Scientist: An isoleucine lies exposed among acidic residues on a helix of our target, a branched-chain amino acid ABC transporter from Neisseria zoodegmatis.

The target sequence is: MLNSEQYQTALQQIEALISHLRQHQSTDCALAEKEDALLIRLADWKTDLKPGNHKAIAEIGRYYQQLILSGGQA

The starting nanobody, numbered sequentially along its chain, is: DVQLQESGGGSVQAGGSLTLSCTASGLISNLINMGWYRQAPGKERELIATILRGGGTLYKDSVQGRFIITRDNTGDNTKSTVTLQMNRLKPEDTAVYYCNTLDRYTFRHTWGQGTRVTVSS

This is the structural model for those sequences.
């Protein structure tokens, strides 16, 4: 049985991260570049994430914690 | 909107080199990257190399050190050209290569028509 709750949570987190990053751009050049790289990864995950991609699901959750829940602190 | 024009590609023997080129025109100020994905028959499309608007580059591990992406910073502000130098090509590099960009605000990809690369042993 696939763990659909963790997968569905990750899909929601992807959309939240995309929305956050589309509307914000850090003034620090190095951080802005990392944000752009993450947007590319999020775009690919939005298309390709599967329920069995447990490492990606966990990574998405860590970005969500860092950028959404902790107010963008690195 | 963004228009992509691809060139390059073709057939080479293993160990050879090829160069791909992609020129973006139109509303290019919103693009966060330009680069290439590739797709071999029966495989998922995968990101190979991209250059970010800040100049940083990202490479798939299997092409790191063999492929070099560069951006032409000369010319007018209405066009942006990137070049992928593919060295020490292997049969597993055989695929259709697609130029790709991502718009930061619309979150929309633009895809080139695809350029076939064939590497024979």
């Amino acid at each position: 049985m696939l763990n659909s709750e963790q997968y569905q949570t990750a899909l929601q987190q992807i959309e939240a991260l995309i929305s956050h990053l589309r509307q914000h751009q850090s003034t620090d050049c190095a951080l802005a570049e990392k944000e752009d790289a993450l947007l590319i990864r999020l775009a690919d995950w939005k298309t390709d994430l599967k329920p069995g991609n447990h490492k990606a699901i966990a990574e998405i959750g860590r970005y969500y914690q860092q950028l959404i829940l902790s107010g963008g602190q690195a | 909107d963004v228009q992509l024009q691809e060139s390059g590609g073709g057939s080479v023997q293993a160990g050879g080199s090829l160069t791909l080129s992609c020129t973006a025109s139109g509303l290019i100020s919103n693009l966060i990257n330009m680069g290439w994905y590739r797709q071999a028959p029966g495989k998922e499309r995968e990101l190979i190399a991209t250059i970010l608007r800040g100049g940083g580059t990202l490479y798939k591990d299997s092409v790191q050190g063999r492929f070099i992406i560069t951006r032409d910073n000369t010319g007018d502000n209405t066009k942006s050209t990137v070049t992928l130098q593919m060295n020490r090509l292997k049969p597993e590099d055989t695929a259709v290569y697609y130029c790709n960009t991502l718009d930061r605000y619309t979150f929309r990809h633009t895809w080139g028509q695809g350029t076939r690369v064939t590497v024979s042993s």

How do they meet?

Colleague: That isoleucine, target I40, touches binder I32 and N33 in CDR1 and L102 in CDR3. CDR2 meets target E33 and D36, while CDR3 also reaches the helix carrying target I18 and R22. These structures and all binding outcomes are predictions, so experiments could disagree. A variant replaces the parent sequence only if it improves on it.

Scientist: How would you characterise I32R+L52Y?

Colleague: Predicted binding is greatly impaired. Binder I32 originally rests against target D36, L39 and I40, and binder L52 against target E33. The variant has no reliable placement. Charge or bulk may disrupt the fit, but neither substitution is isolated.

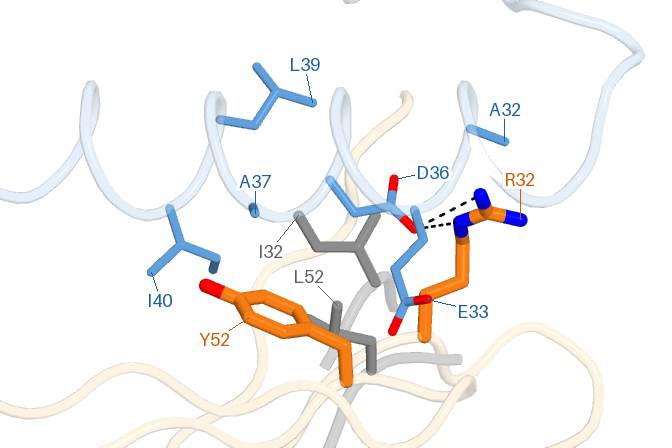
I32R+L52Y, with old side chains gray and new ones orange, beside target E33, D36, L39 and I40 in blue. Each close-up shows one of several predicted models, with close polar atoms joined by dashes; the text goes by what most predictions agree on, which may be fewer bonds.

Scientist: Does G56A+Y105F raise, lower or preserve binding?

Colleague: It preserves predicted binding, so the parent sequence stays. Both positions keep their backbone hydrogen bonds, to target E33 and R22 respectively, which may explain the tolerance. The alanine also touches E33.

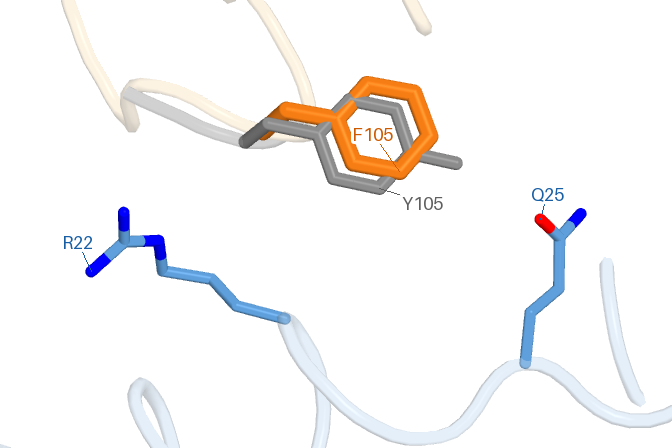
Y105F beside target R22 and Q25.

Scientist: How does G54K+L102I fare against the parent sequence?

Colleague: It is predicted to fare worse. The CDR2 lysine lies against target E33, which glycine only grazes. Isoleucine keeps leucine's contact with target I40 but loses A43, and binder F107 loses target R22. Poorer CDR3 packing may outweigh the gains.

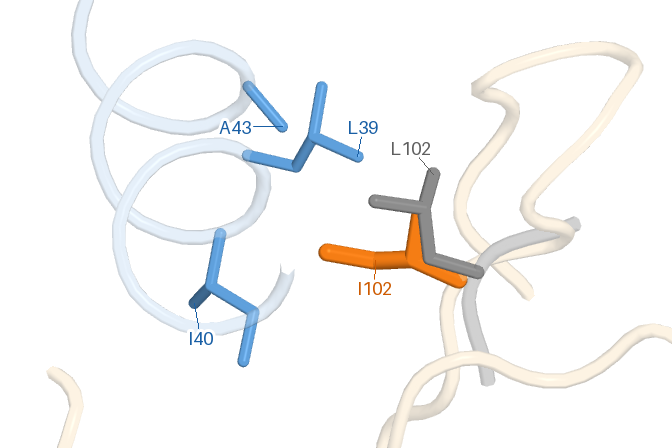
L102I beside target L39, I40 and A43.

Scientist: What is the outcome of N33T+Y105M?

Colleague: Modelled binding is impaired. Threonine still touches target I40, and methionine keeps the backbone bond to target R22. Binder I32 loses contact with I40, a possible cause that neither substitution can be singled out for.

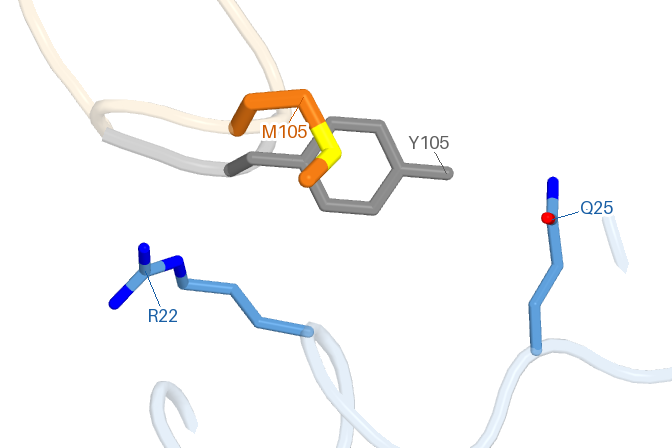
Y105M beside target R22 and Q25.

Scientist: Which way does Y105M+F107W move binding?

Colleague: It lowers predicted binding. The backbone bond to target R22 persists, and tryptophan meets target I18, R22, L39 and A43, as phenylalanine does. Binder L102 loses target A43, perhaps crowded by the larger ring.

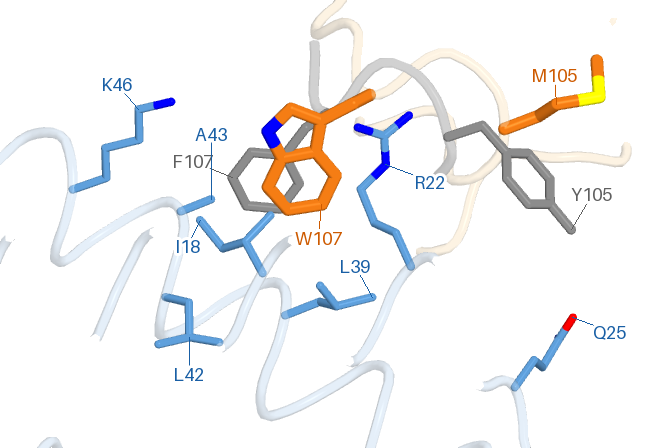
Y105M+F107W beside target I18, R22, L39 and A43.

Scientist: How does T106S+F107W compare?

Colleague: It fares worse in the predictions. Binder T106 grazes target R22, whereas serine makes no lasting contact. Tryptophan loses target A43, and binder framework residue Y37 loses its packing against target D44. Tryptophan is common to both of these pairs, making it a suspect.

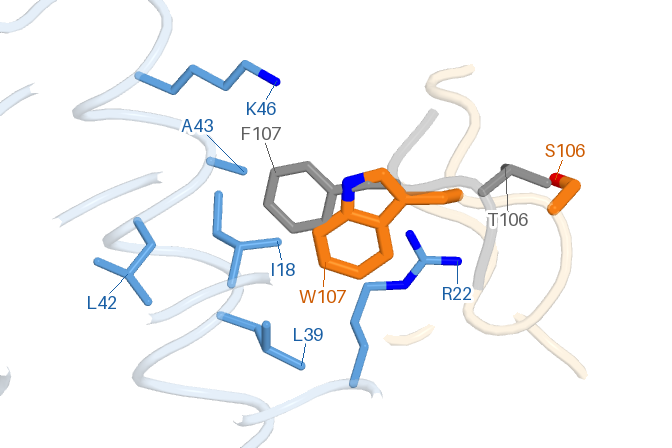
T106S+F107W beside target I18, R22, L39 and A43.

Scientist: Characterise the outcome of L102S.

Colleague: Predicted binding is severely impaired. Leucine covers target I40 and A43, and with serine no dependable complex emerges. A small polar side chain probably cannot replace that hydrophobic cover.

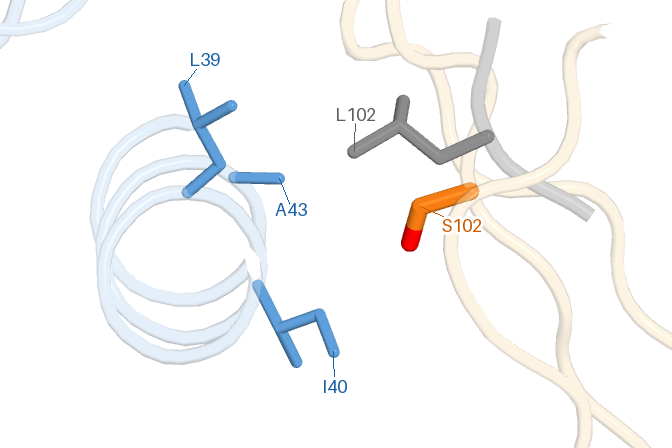
L102S beside target L39, I40 and A43.

Scientist: Is binding raised, lowered or preserved by I32K+L52I?

Colleague: Computed binding falls sharply. The original residues touch target E33, D36, L39 and I40, but the variant's position is uncertain. Like arginine, lysine may suit the hydrophobic L39 and I40 poorly despite the nearby acid, though both variants also alter binder L52.

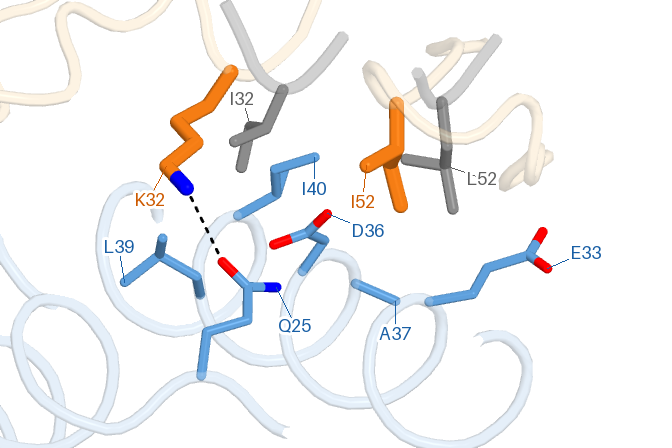
I32K+L52I beside target E33, D36, L39 and I40.

Scientist: How does N33I+L102I fare?

Colleague: Far worse, by prediction. Both original residues touch target I40, and the new contacts cannot be trusted. Isoleucine branches close to the backbone, so shape may matter here as well as hydrophobicity.

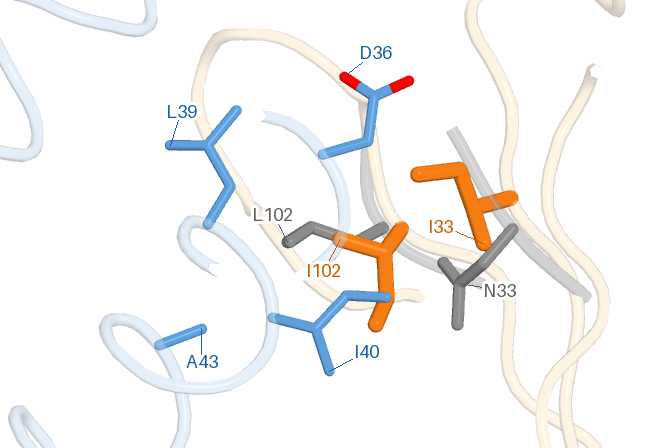
N33I+L102I, laid onto the parent's pose, beside target D36, L39, I40 and A43.

Scientist: What outcome does I32L+L102N give?

Colleague: Heavily impaired binding is predicted. The parent's packing across target D36, L39, I40 and A43 gives way to an uncertain arrangement. A polar residue at binder position 102 echoes the serine result, although I32L may contribute.

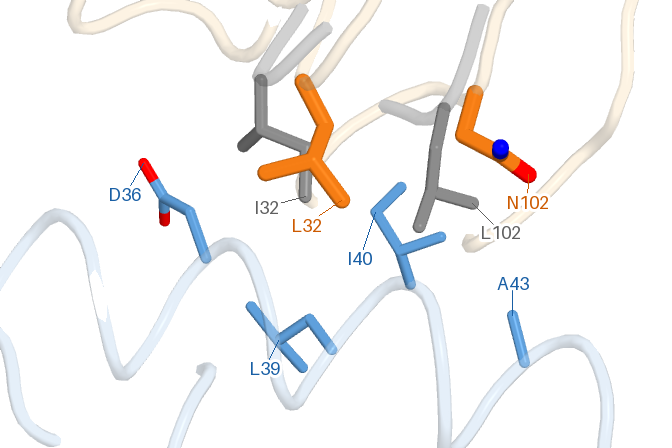
I32L+L102N beside target D36, L39, I40 and A43.

Scientist: What does N33Y do to binding?

Colleague: It greatly lowers predicted binding. Asparagine sits against target I40, while the tyrosine variant has no convincing placement. There may be too little room for an aromatic ring.

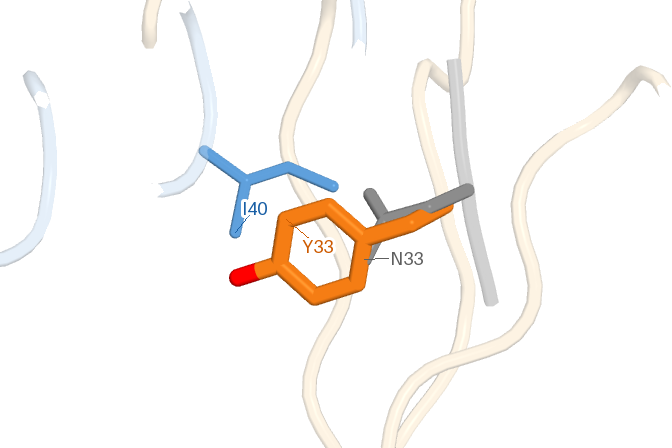
N33Y beside target I40.

Scientist: How does H109Q compare with the parent sequence?

Colleague: It is predicted to fare better and becomes the parent sequence. This CDR3 histidine only brushes target A43 and D44. Glutamine settles against A43, and binder L102 gains target L39. A flexible amide may fit this edge better than a rigid ring.

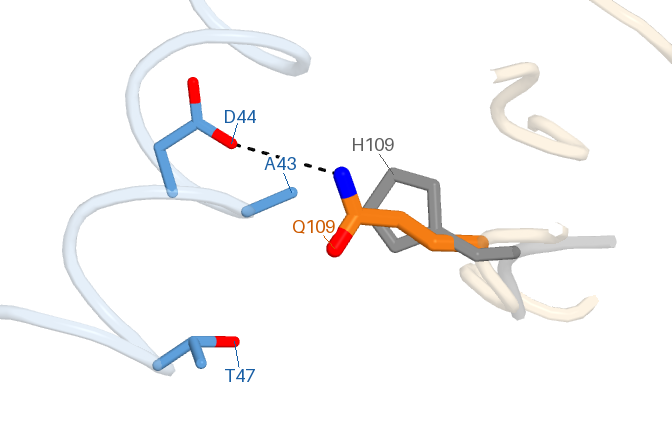
H109Q beside target A43, D44 and T47.

Scientist: How would you characterise T50L?

Colleague: Computed binding is impaired relative to the H109Q parent. The CDR2 threonine scarcely reaches target I40, whereas leucine packs against it. That added contact looks favorable and does not explain the loss.

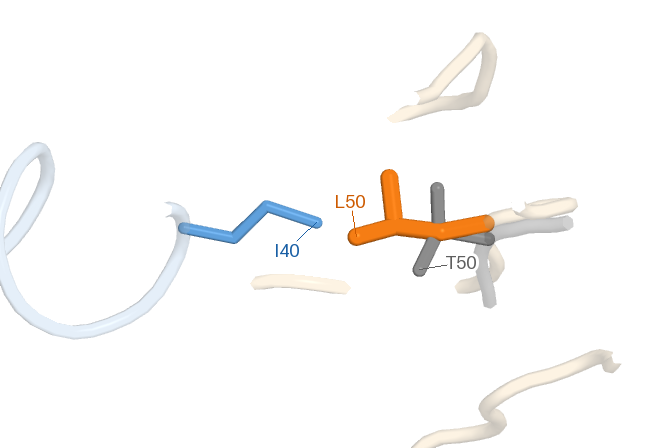
T50L beside target I40.

Scientist: Does F107W alone raise, lower or preserve binding?

Colleague: It lowers predicted binding. Both rings touch target I18, R22, L39 and A43, but binder L102 loses target L39. Gains elsewhere, including a salt bridge from binder E44 to target K50, do not compensate. Together, the tryptophan variants suggest that phenylalanine better fits this space between helices.

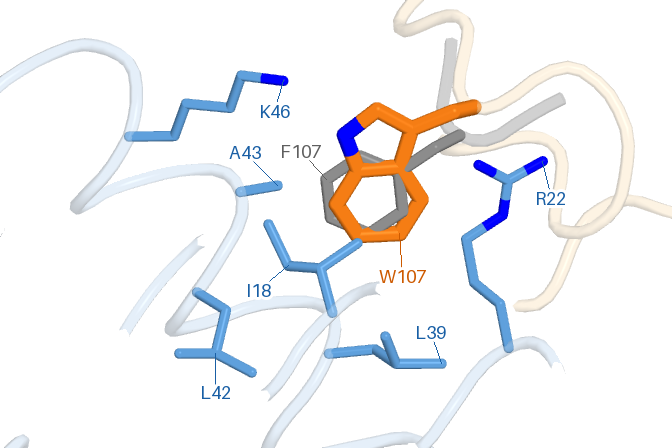
F107W beside target I18, R22, L39 and A43.

Scientist: Briefly, how does G54N fare?

Colleague: About equally in the predictions, so it is not kept. Asparagine packs against and hydrogen bonds to target E33, which glycine hardly reaches. The bond may only repay the cost of displacing water.

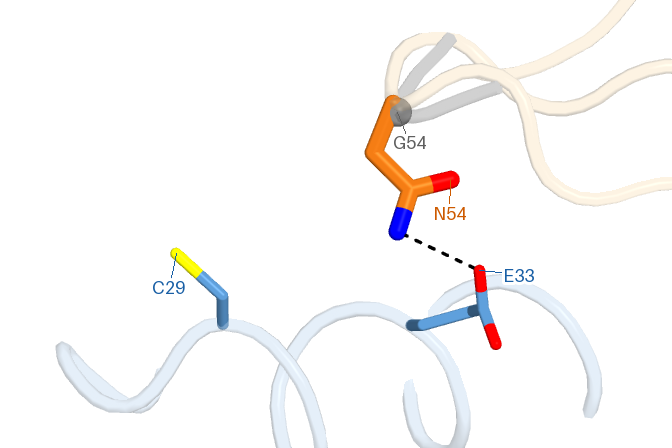
G54N beside target C29 and E33.

Scientist: What is the outcome of R104F+T106I?

Colleague: Predicted binding improves, and both join H109Q in the parent sequence. Binder R104 forms a salt bridge with target D36, bonds to the backbone of target L21, and touches target Q25 and L39. Phenylalanine gives up the first two, keeps the others, and adds packing and a backbone hydrogen bond with target R22. Binder position 106 only skims R22 either way. Aromatic packing plausibly helps, but neither substitution is tested alone.

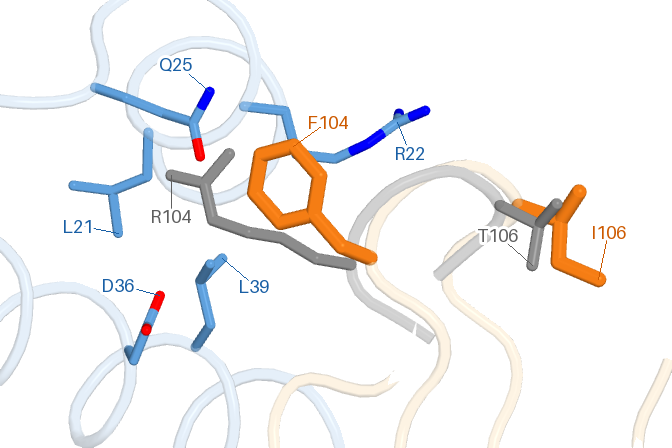
R104F+T106I beside target L21, R22, Q25, D36 and L39.

Scientist: Is binding raised, lowered or preserved by Y105D?

Colleague: Modelled binding is preserved, and the parent sequence keeps tyrosine. Both residues bond to target R22 through the binder backbone, so the side chain seems to matter little, even with a charge opposite to arginine's.

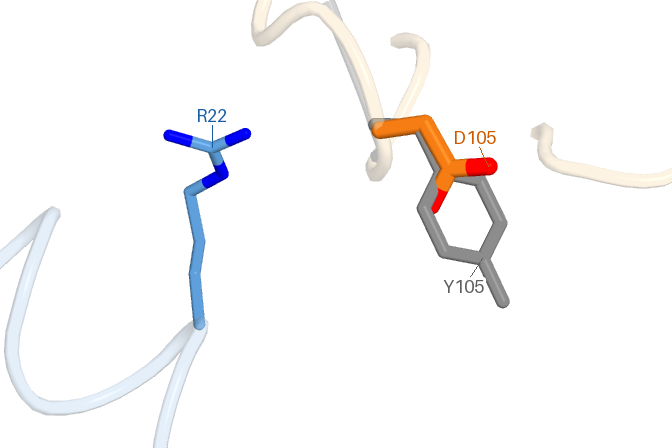
Y105D beside target R22.

Scientist: Which design is best overall?

Colleague: It carries R104F+T106I+H109Q: DVQLQESGGGSVQAGGSLTLSCTASGLISNLINMGWYRQAPGKERELIATILRGGGTLYKDSVQGRFIITRDNTGDNTKSTVTLQMNRLKPEDTAVYYCNTLDFYIFRQTWGQGTRVTVSS

It is predicted to bind far better than the start, with a confidently modelled interface in which binder Q109 also hydrogen bonds to target D44.

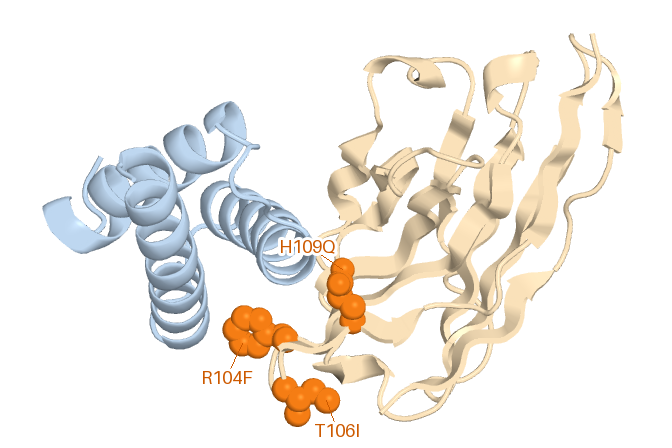
The final complex, with the target pale blue, the binder pale orange and the R104F+T106I+H109Q side chains as orange spheres.

Scientist: What does this target want from a binder?

Colleague: The predictions favor closely fitted hydrophobic cover over target L39, I40 and A43, extending toward I18 and R22. On the binder, that means leucine at 102, phenylalanine at 107, a compact asparagine at 33 and probably isoleucine at 32. They also favor glutamine at 109, and phenylalanine at 104 paired with isoleucine at 106.

Around this core, the target's acids have polar partners: binder R53 meets target D36, binder Y37 meets target D44, and the CDR2 backbone meets target E33. Binder position 105 tolerates either an aromatic ring or aspartate.

The predictions disfavor a small polar residue at binder position 102 and extra bulk at 33, 50 or 107. Positive charge at 32 and isoleucine at 102 also look unfavorable, though that evidence comes only from paired substitutions.